A tyrosine on a loop is the landmark of this site on PH0828, a putative gamma-glutamylcyclotransferase from Archaea. The site also offers leucines, other aromatic rings and a few charged side chains.

The target sequence: MSYKEKSVRIAVYGTLRKGKPLHWYLKGAKFLGEDWIEGYQLYFEYLPYAVKGKGKLKVEVYEVDKETFERINEIEIGTGYRLVEVSTKFGKAFLWEWGSKPRGKRIKSGDFDEIR

The starting design, an 85-residue minibinder: SNLTEAEYVAEYEKMSAESLSGEIVLAMRSLAARPGPPTPQQRARARALARVVKKAVRAERTPAVEEAEDALFMLERLVRRKERQ

This is the structural model for those sequences.
Amino acid sequence: MSYKEKSVRIAVYGTLRKGKPLHWYLKGAKFLGEDWIEGYQLYFEYLPYAVKGKGKLKVEVYEVDKETFERINEIEIGTGYRLVEVSTKFGKAFLWEWGSKPRGKRIKSGDFDEIR
Amino acid sequence: SNLTEAEYVAEYEKMSAESLSGEIVLAMRSLAARPGPPTPQQRARARALARVVKKAVRAERTPAVEEAEDALFMLERLVRRKERQ
């Protein structure tokens, strides 16, 4: 039996989603599926911003290796997002919420796929 | 440690249009991370992306090039907005 570092579960709602410009960071990740999580509102002004509040947020859930997680975390934290843990139907997952006041307009659906 | 516009151009000219769209998003994230006008580095990066993407648009309009052009439009708007702050 080998001891291998366990994969890390993440939930992504913005530019890391399928068909979005940063999705290539998830090359090799295992896609678990989509989910809607409660307790978030999605805003958009040049970039997507998920902030705590009454609402729902469309996420894609992936398992990534530790190296991929650390790369994403460095980018996200370095640009004003903060790491939190959320519950999904696939289990607990890390998510990068916006750490400040929301920017731009609310996307009421909570689904960034509305934005091209 | 800071690249010039010409050094950024040399780097970006090697990239596919799909990769350029990602670089534009990263440039926007850097700009949005802090208040105030763009730094000289941020301006150099934005100008380089504009030059490379506009050259690609003149050469051939593929879906990937059009996506990069749309992303560039957003980046340029953000740069202008921050220059007024």

All structures and binding effects here are model predictions, so experiments might show something different.

At the start, binder helix 2 lays V25 and L26 against target L22 and its neighbours, while binder R29 forms a salt bridge with target E76. From helix 4, M74, L78 and R81 gather around that tyrosine, target Y46. Each mutant changes one binder residue in the baseline, meaning the best design so far.

## Mutant R81E

Gain, loss or no change from R81E?

Prediction: a gain. The arginine on helix 4 forms a salt bridge with target E45. Glutamate puts a like charge there instead, yet it stays against target Y46 and adds a hydrogen bond to it. Binder R77 also gains a hydrogen bond to that tyrosine, while binder M74 loses touch with target F44. The new bonds may outweigh the repulsion. R81E enters the baseline.

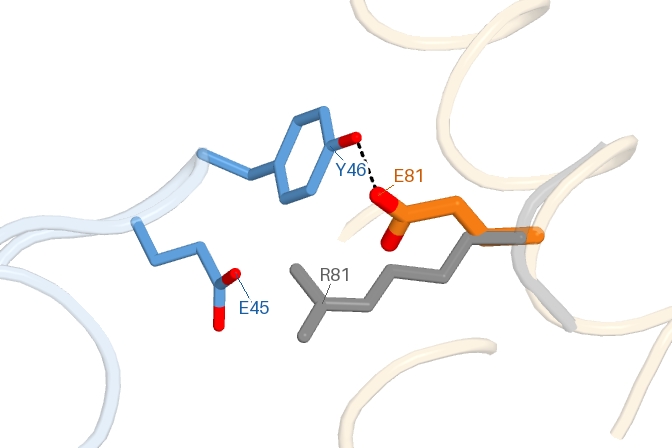
R81E beside target E45 and Y46, with the old side chain gray, the new one orange and target residues blue. Throughout, dashed lines are the polar contacts of just the one model drawn; the text goes by what most predictions agree on, which may be fewer bonds.

## Mutant L26P

With L26P, would the binder hold the target more firmly?

Prediction: no, far less firmly. The leucine rests against target L22 and I75, and the mutant has no reliable docked position. Proline lacks a backbone amide hydrogen, so it probably disturbs helix 2 as well as removing a hydrophobic contact. Leucine stays.

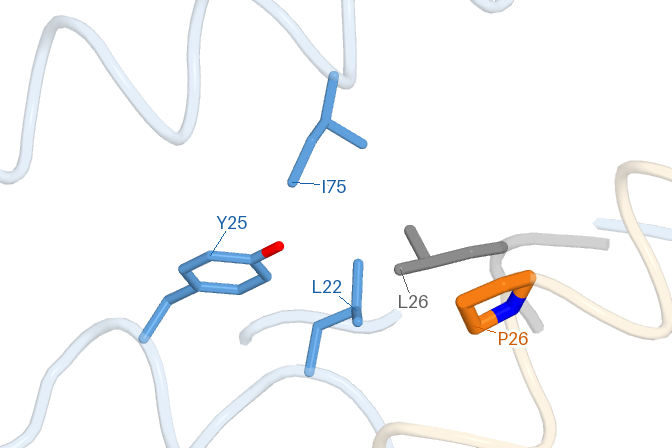
L26P with target L22, Y25 and I75.

## Mutant A33I

Does A33I affect how the binder binds?

Prediction: it seems to, and binding weakens. Both alanine and isoleucine touch target T79 from helix 2, so the extra bulk finds no new partner, and binder R29 loses contact with target Y81. The branched side chain may crowd this spot. The baseline keeps alanine.

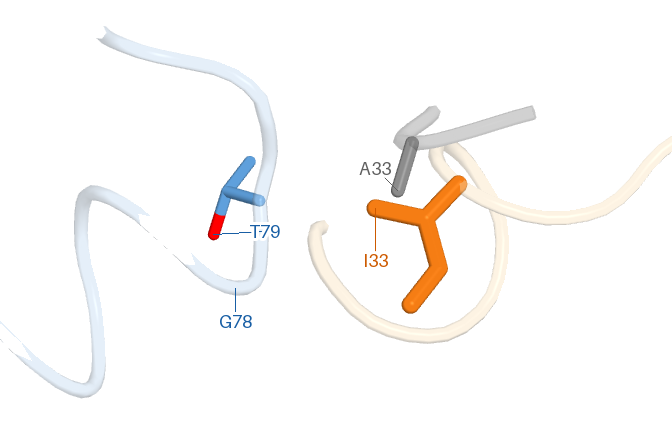
A33I near target G78 and T79.

## Mutant E81L

Is E81L a gain, a loss or neither?

Prediction: a large loss. Leucine cannot make glutamate's hydrogen bond to target Y46, and no convincing complex emerges, even though the like charge beside target E45 is gone. Since both arginine and glutamate support docking, this position may need a polar tip. Glutamate remains.

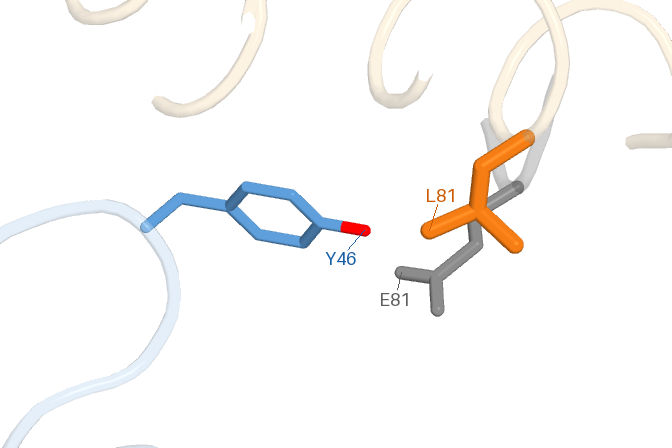
E81L next to target Y46.

## Mutant L26K

Would L26K give the binder a firmer grip?

Prediction: no, a much weaker one. Lysine brings a charge to the spot where leucine meets target L22 and I75, and the binder's placement becomes uncertain. Lysine suits helices, so this result and the proline result together suggest that the hydrophobic contact itself matters. The mutation is dropped.

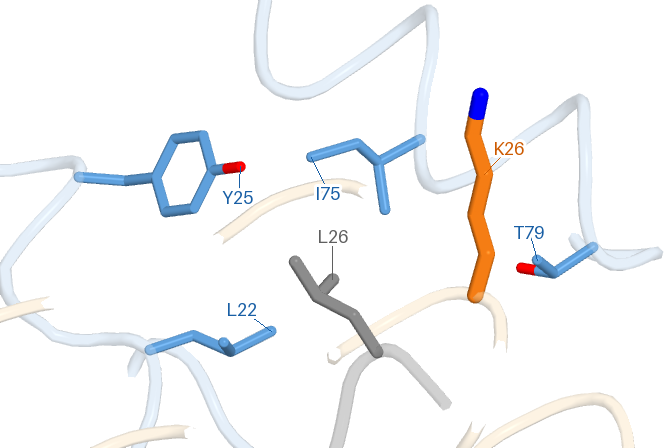
L26K among target L22, Y25, I75 and T79.

## Mutant M28W

Does M28W make a difference to binding?

Prediction: apparently so, as binding weakens sharply. Methionine on helix 2 only grazes target Y46 and L47. Tryptophan presses on L47, but the binder shifts. Binder V25 trades target T15 and P21 for Y25 and I75, and binder L26 leaves target L22. A new hydrogen bond from binder R29 to target T15 does not appear to compensate. The large ring probably forces the move, and methionine is retained.

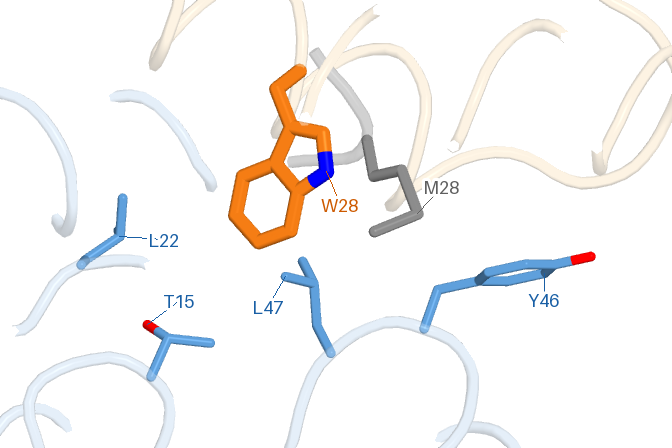
M28W with target T15, L22, Y46 and L47.

## Mutant R77E

Gain, loss or no change when helix 4 carries R77E?

Prediction: essentially no change. Arginine's hydrogen bond to target Y46 disappears, but glutamate still lies against the tyrosine. That bond therefore looks dispensable, which makes it a less likely source of the gain from R81E. The baseline keeps arginine.

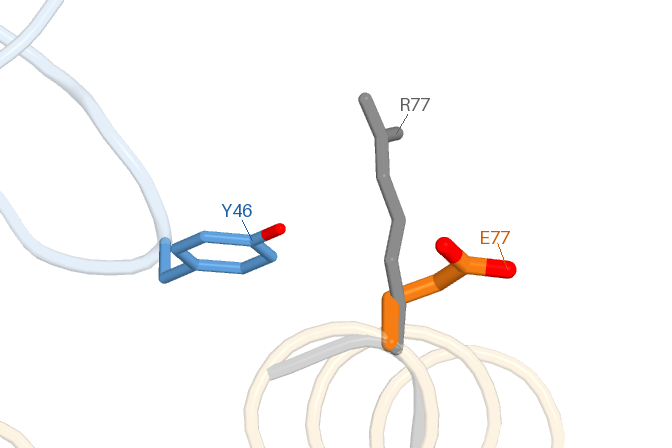
R77E beside target Y46.

## Mutant G22I

If the binder carries G22I, does it hold on more tightly?

Prediction: no, far less tightly. This helix 2 glycine just brushes target P21, L22 and W24. Isoleucine contacts target L22, W24 and Y25, and binder R29 gains a hydrogen bond to target T15, but binder L26 loses target L22. A side chain here may act as a wedge where the helix needs to lie close. Glycine stays.

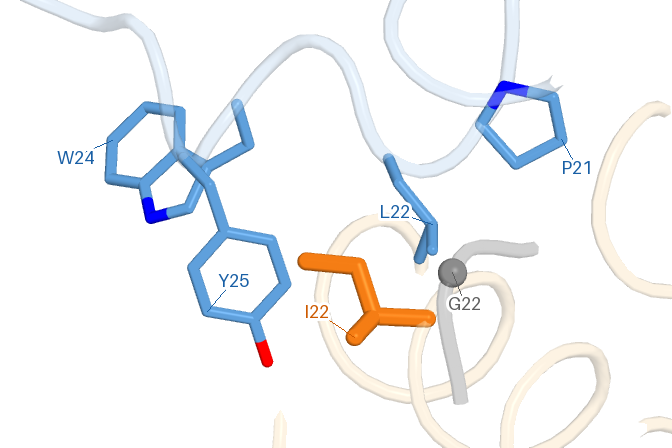
G22I among target P21, L22, W24 and Y25.

## Mutant S19R

Does binding respond to S19R?

Prediction: it seems to, and binding improves. Serine on helix 2 has no lasting contact with the target, whereas arginine reaches target W24. Binder M74 also regains target F44. A long side chain can lie across a tryptophan ring, which plausibly explains the benefit. S19R joins R81E in the baseline.

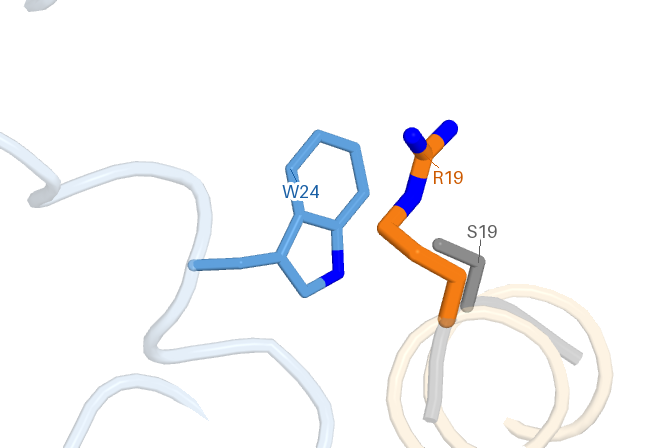
S19R next to target W24.

## Mutant G22L

What does G22L bring: gain, loss or no change?

Prediction: a large loss. Glycine's light contact with target P21, L22 and W24 gives way to a complex with no dependable arrangement. Leucine is more comfortable in a helix than isoleucine, so bulk is the likelier shared problem. The baseline is unchanged.

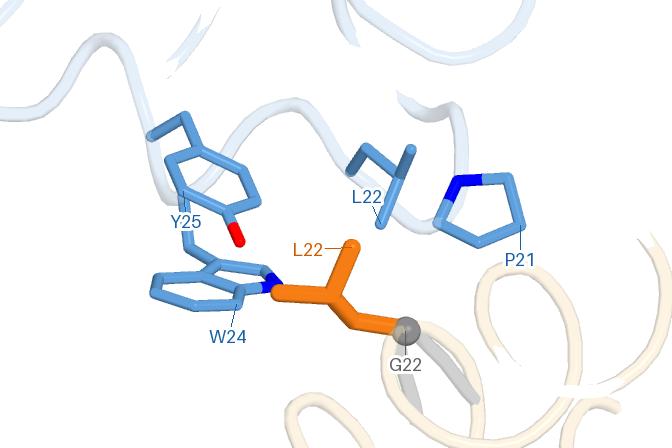
G22L, laid onto the earlier design's pose, with target P21, L22, W24 and Y25.

## Mutant S30Y

Would the target be held more firmly with S30Y?

Prediction: no, about as firmly as before. Serine on helix 2 has no regular target partner. Tyrosine reaches target T79, but binder M28 and M74 lose their contacts with target Y46 and F44, respectively. These changes may cancel, and the mutation is not kept.

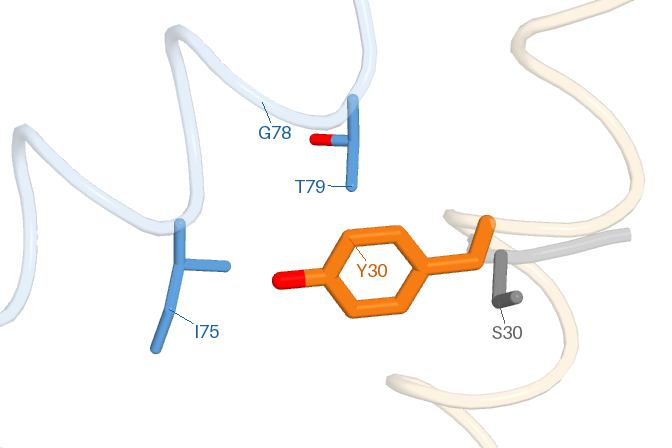
S30Y near target I75, G78 and T79.

## Mutant G22P

Does G22P alter binding?

Prediction: it appears to, and binding weakens greatly. The binder shifts, leaving proline only skimming target Y25 and I75. Binder L26, A32 and A33 pick up new contacts, but binder R19 loses target W24, and binder V25 loses target T15 and P21. Like isoleucine and leucine, proline probably takes up room that glycine leaves free, and it may also distort the helix. Glycine is retained.

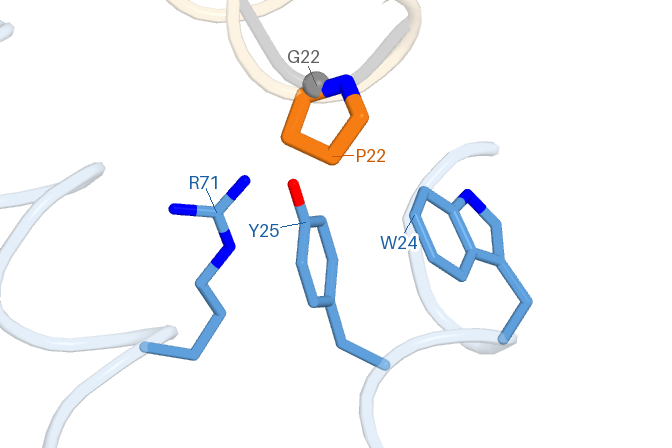
G22P, with the old binder laid onto the new pose, near target W24, Y25 and R71.

## Mutant A32I

Gain, loss or no change from A32I?

Prediction: a large gain. Alanine on helix 2 makes a backbone hydrogen bond to target R103. Isoleucine gives that up and settles against target L47 and W98. It likely covers a hydrophobic patch that alanine is too short to reach, whereas the same substitution at binder position 33 finds nothing new. A32I is carried forward.

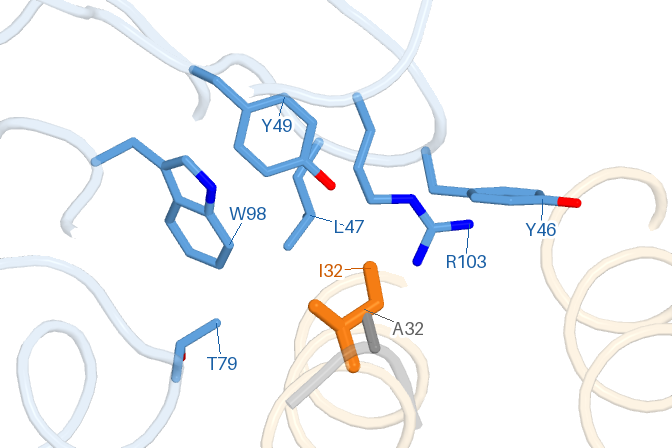
A32I with target Y46, L47, Y49, T79, W98 and R103.

## Mutant E23N

Would E23N tighten the binder's hold?

Prediction: no, the hold stays about the same. Neither glutamate nor asparagine engages the target consistently from this helix 2 position. Binder S21 and M74 lose touch with target P21 and F44, respectively, at little apparent cost. Glutamate stays.

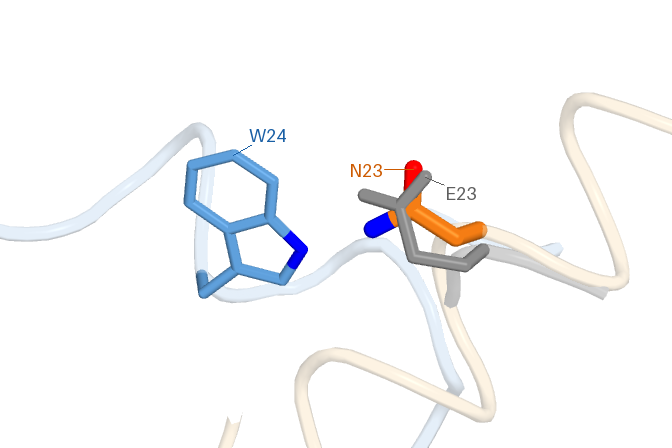
E23N with target W24.

## Mutant R19I

Does R19I have any effect on binding?

Prediction: it doesn't appear to. Isoleucine leans on target W24, as arginine does. This suggests that the advantage over serine comes from covering the ring and does not require a positive charge. Arginine remains in the baseline.

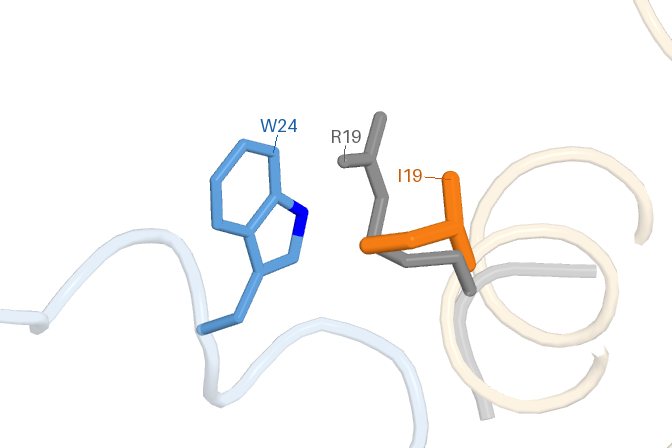
R19I beside target W24.

## Mutant V25M

Is V25M a gain, a loss or neither?

Prediction: a loss. Methionine keeps valine's contacts with target T15, P21 and L22 and adds L47. Binder S21 loses target P21 and binder M74 loses target F44, but the same losses are harmless in E23N, so the contacts do not explain the result. Compact valine may simply fit better, and it stays.

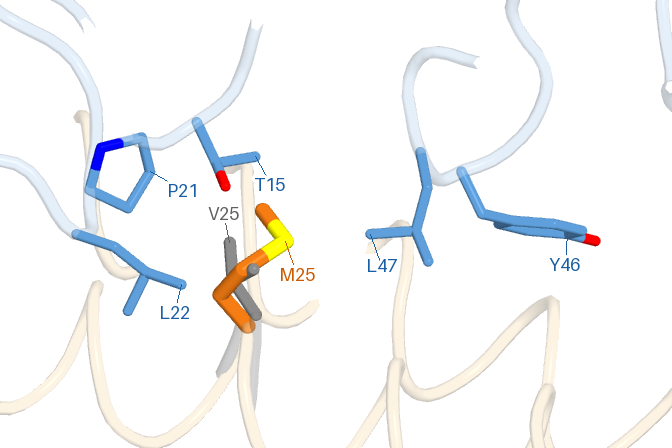
V25M among target T15, P21, L22, Y46 and L47.

## Mutant R29G

With R29G, would the binder hold on more firmly?

Prediction: no, about as firmly as before. Arginine lies against target L22, L47, I75 and T79, with a salt bridge to E76 and a hydrogen bond to T79. Glycine scarcely reaches target L47 and T79. The contacts do not explain why so much can go, though the cost of stripping water from arginine may offset its bonds. The baseline keeps arginine.

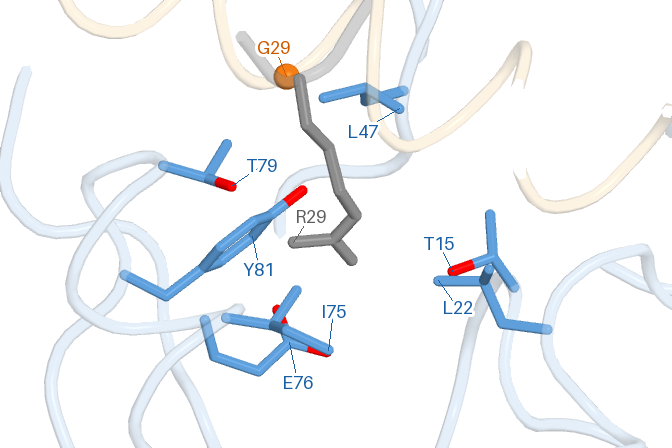
R29G with target T15, L22, L47, I75, E76, T79 and Y81.

## What this target wants

The best design overall combines S19R, A32I and R81E, and is predicted to bind far better than the start, with a confidently modelled interface.

Its sequence: SNLTEAEYVAEYEKMSAERLSGEIVLAMRSLIARPGPPTPQQRARARALARVVKKAVRAERTPAVEEAEDALFMLERLVREKERQ

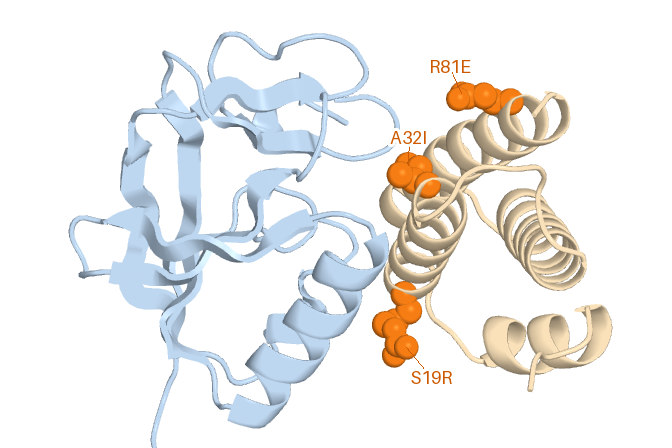
The whole final complex, with the target pale blue, the binder pale orange and the side chains changed by S19R, A32I and R81E as orange spheres.

Along binder helix 2, the predictions favor hydrophobic side chains of well-matched size: valine at 25 against target T15, P21 and L22, leucine at 26 against target L22 and I75, and isoleucine at 32 against target L47 and W98. Binder position 19 benefits from a side chain that reaches target W24, with arginine and isoleucine serving about equally well.

On helix 4, binder M74, R77, L78 and E81 surround target Y46. The predictions prefer glutamate at 81, which hydrogen-bonds to that tyrosine and, in the final design, forms a salt bridge with target R103. Other polar bonds seem to matter less, since those of binder R29 and R77 can each go with little computed effect.

The predictions also favor leaving room, with glycine at binder position 22 and alanine at 33. They argue against extra bulk at 25 or 28, proline or lysine at 26, and leucine at 81. On this target, a larger side chain is expected to help where it reaches open hydrophobic surface while leaving helix 2 seated as it is.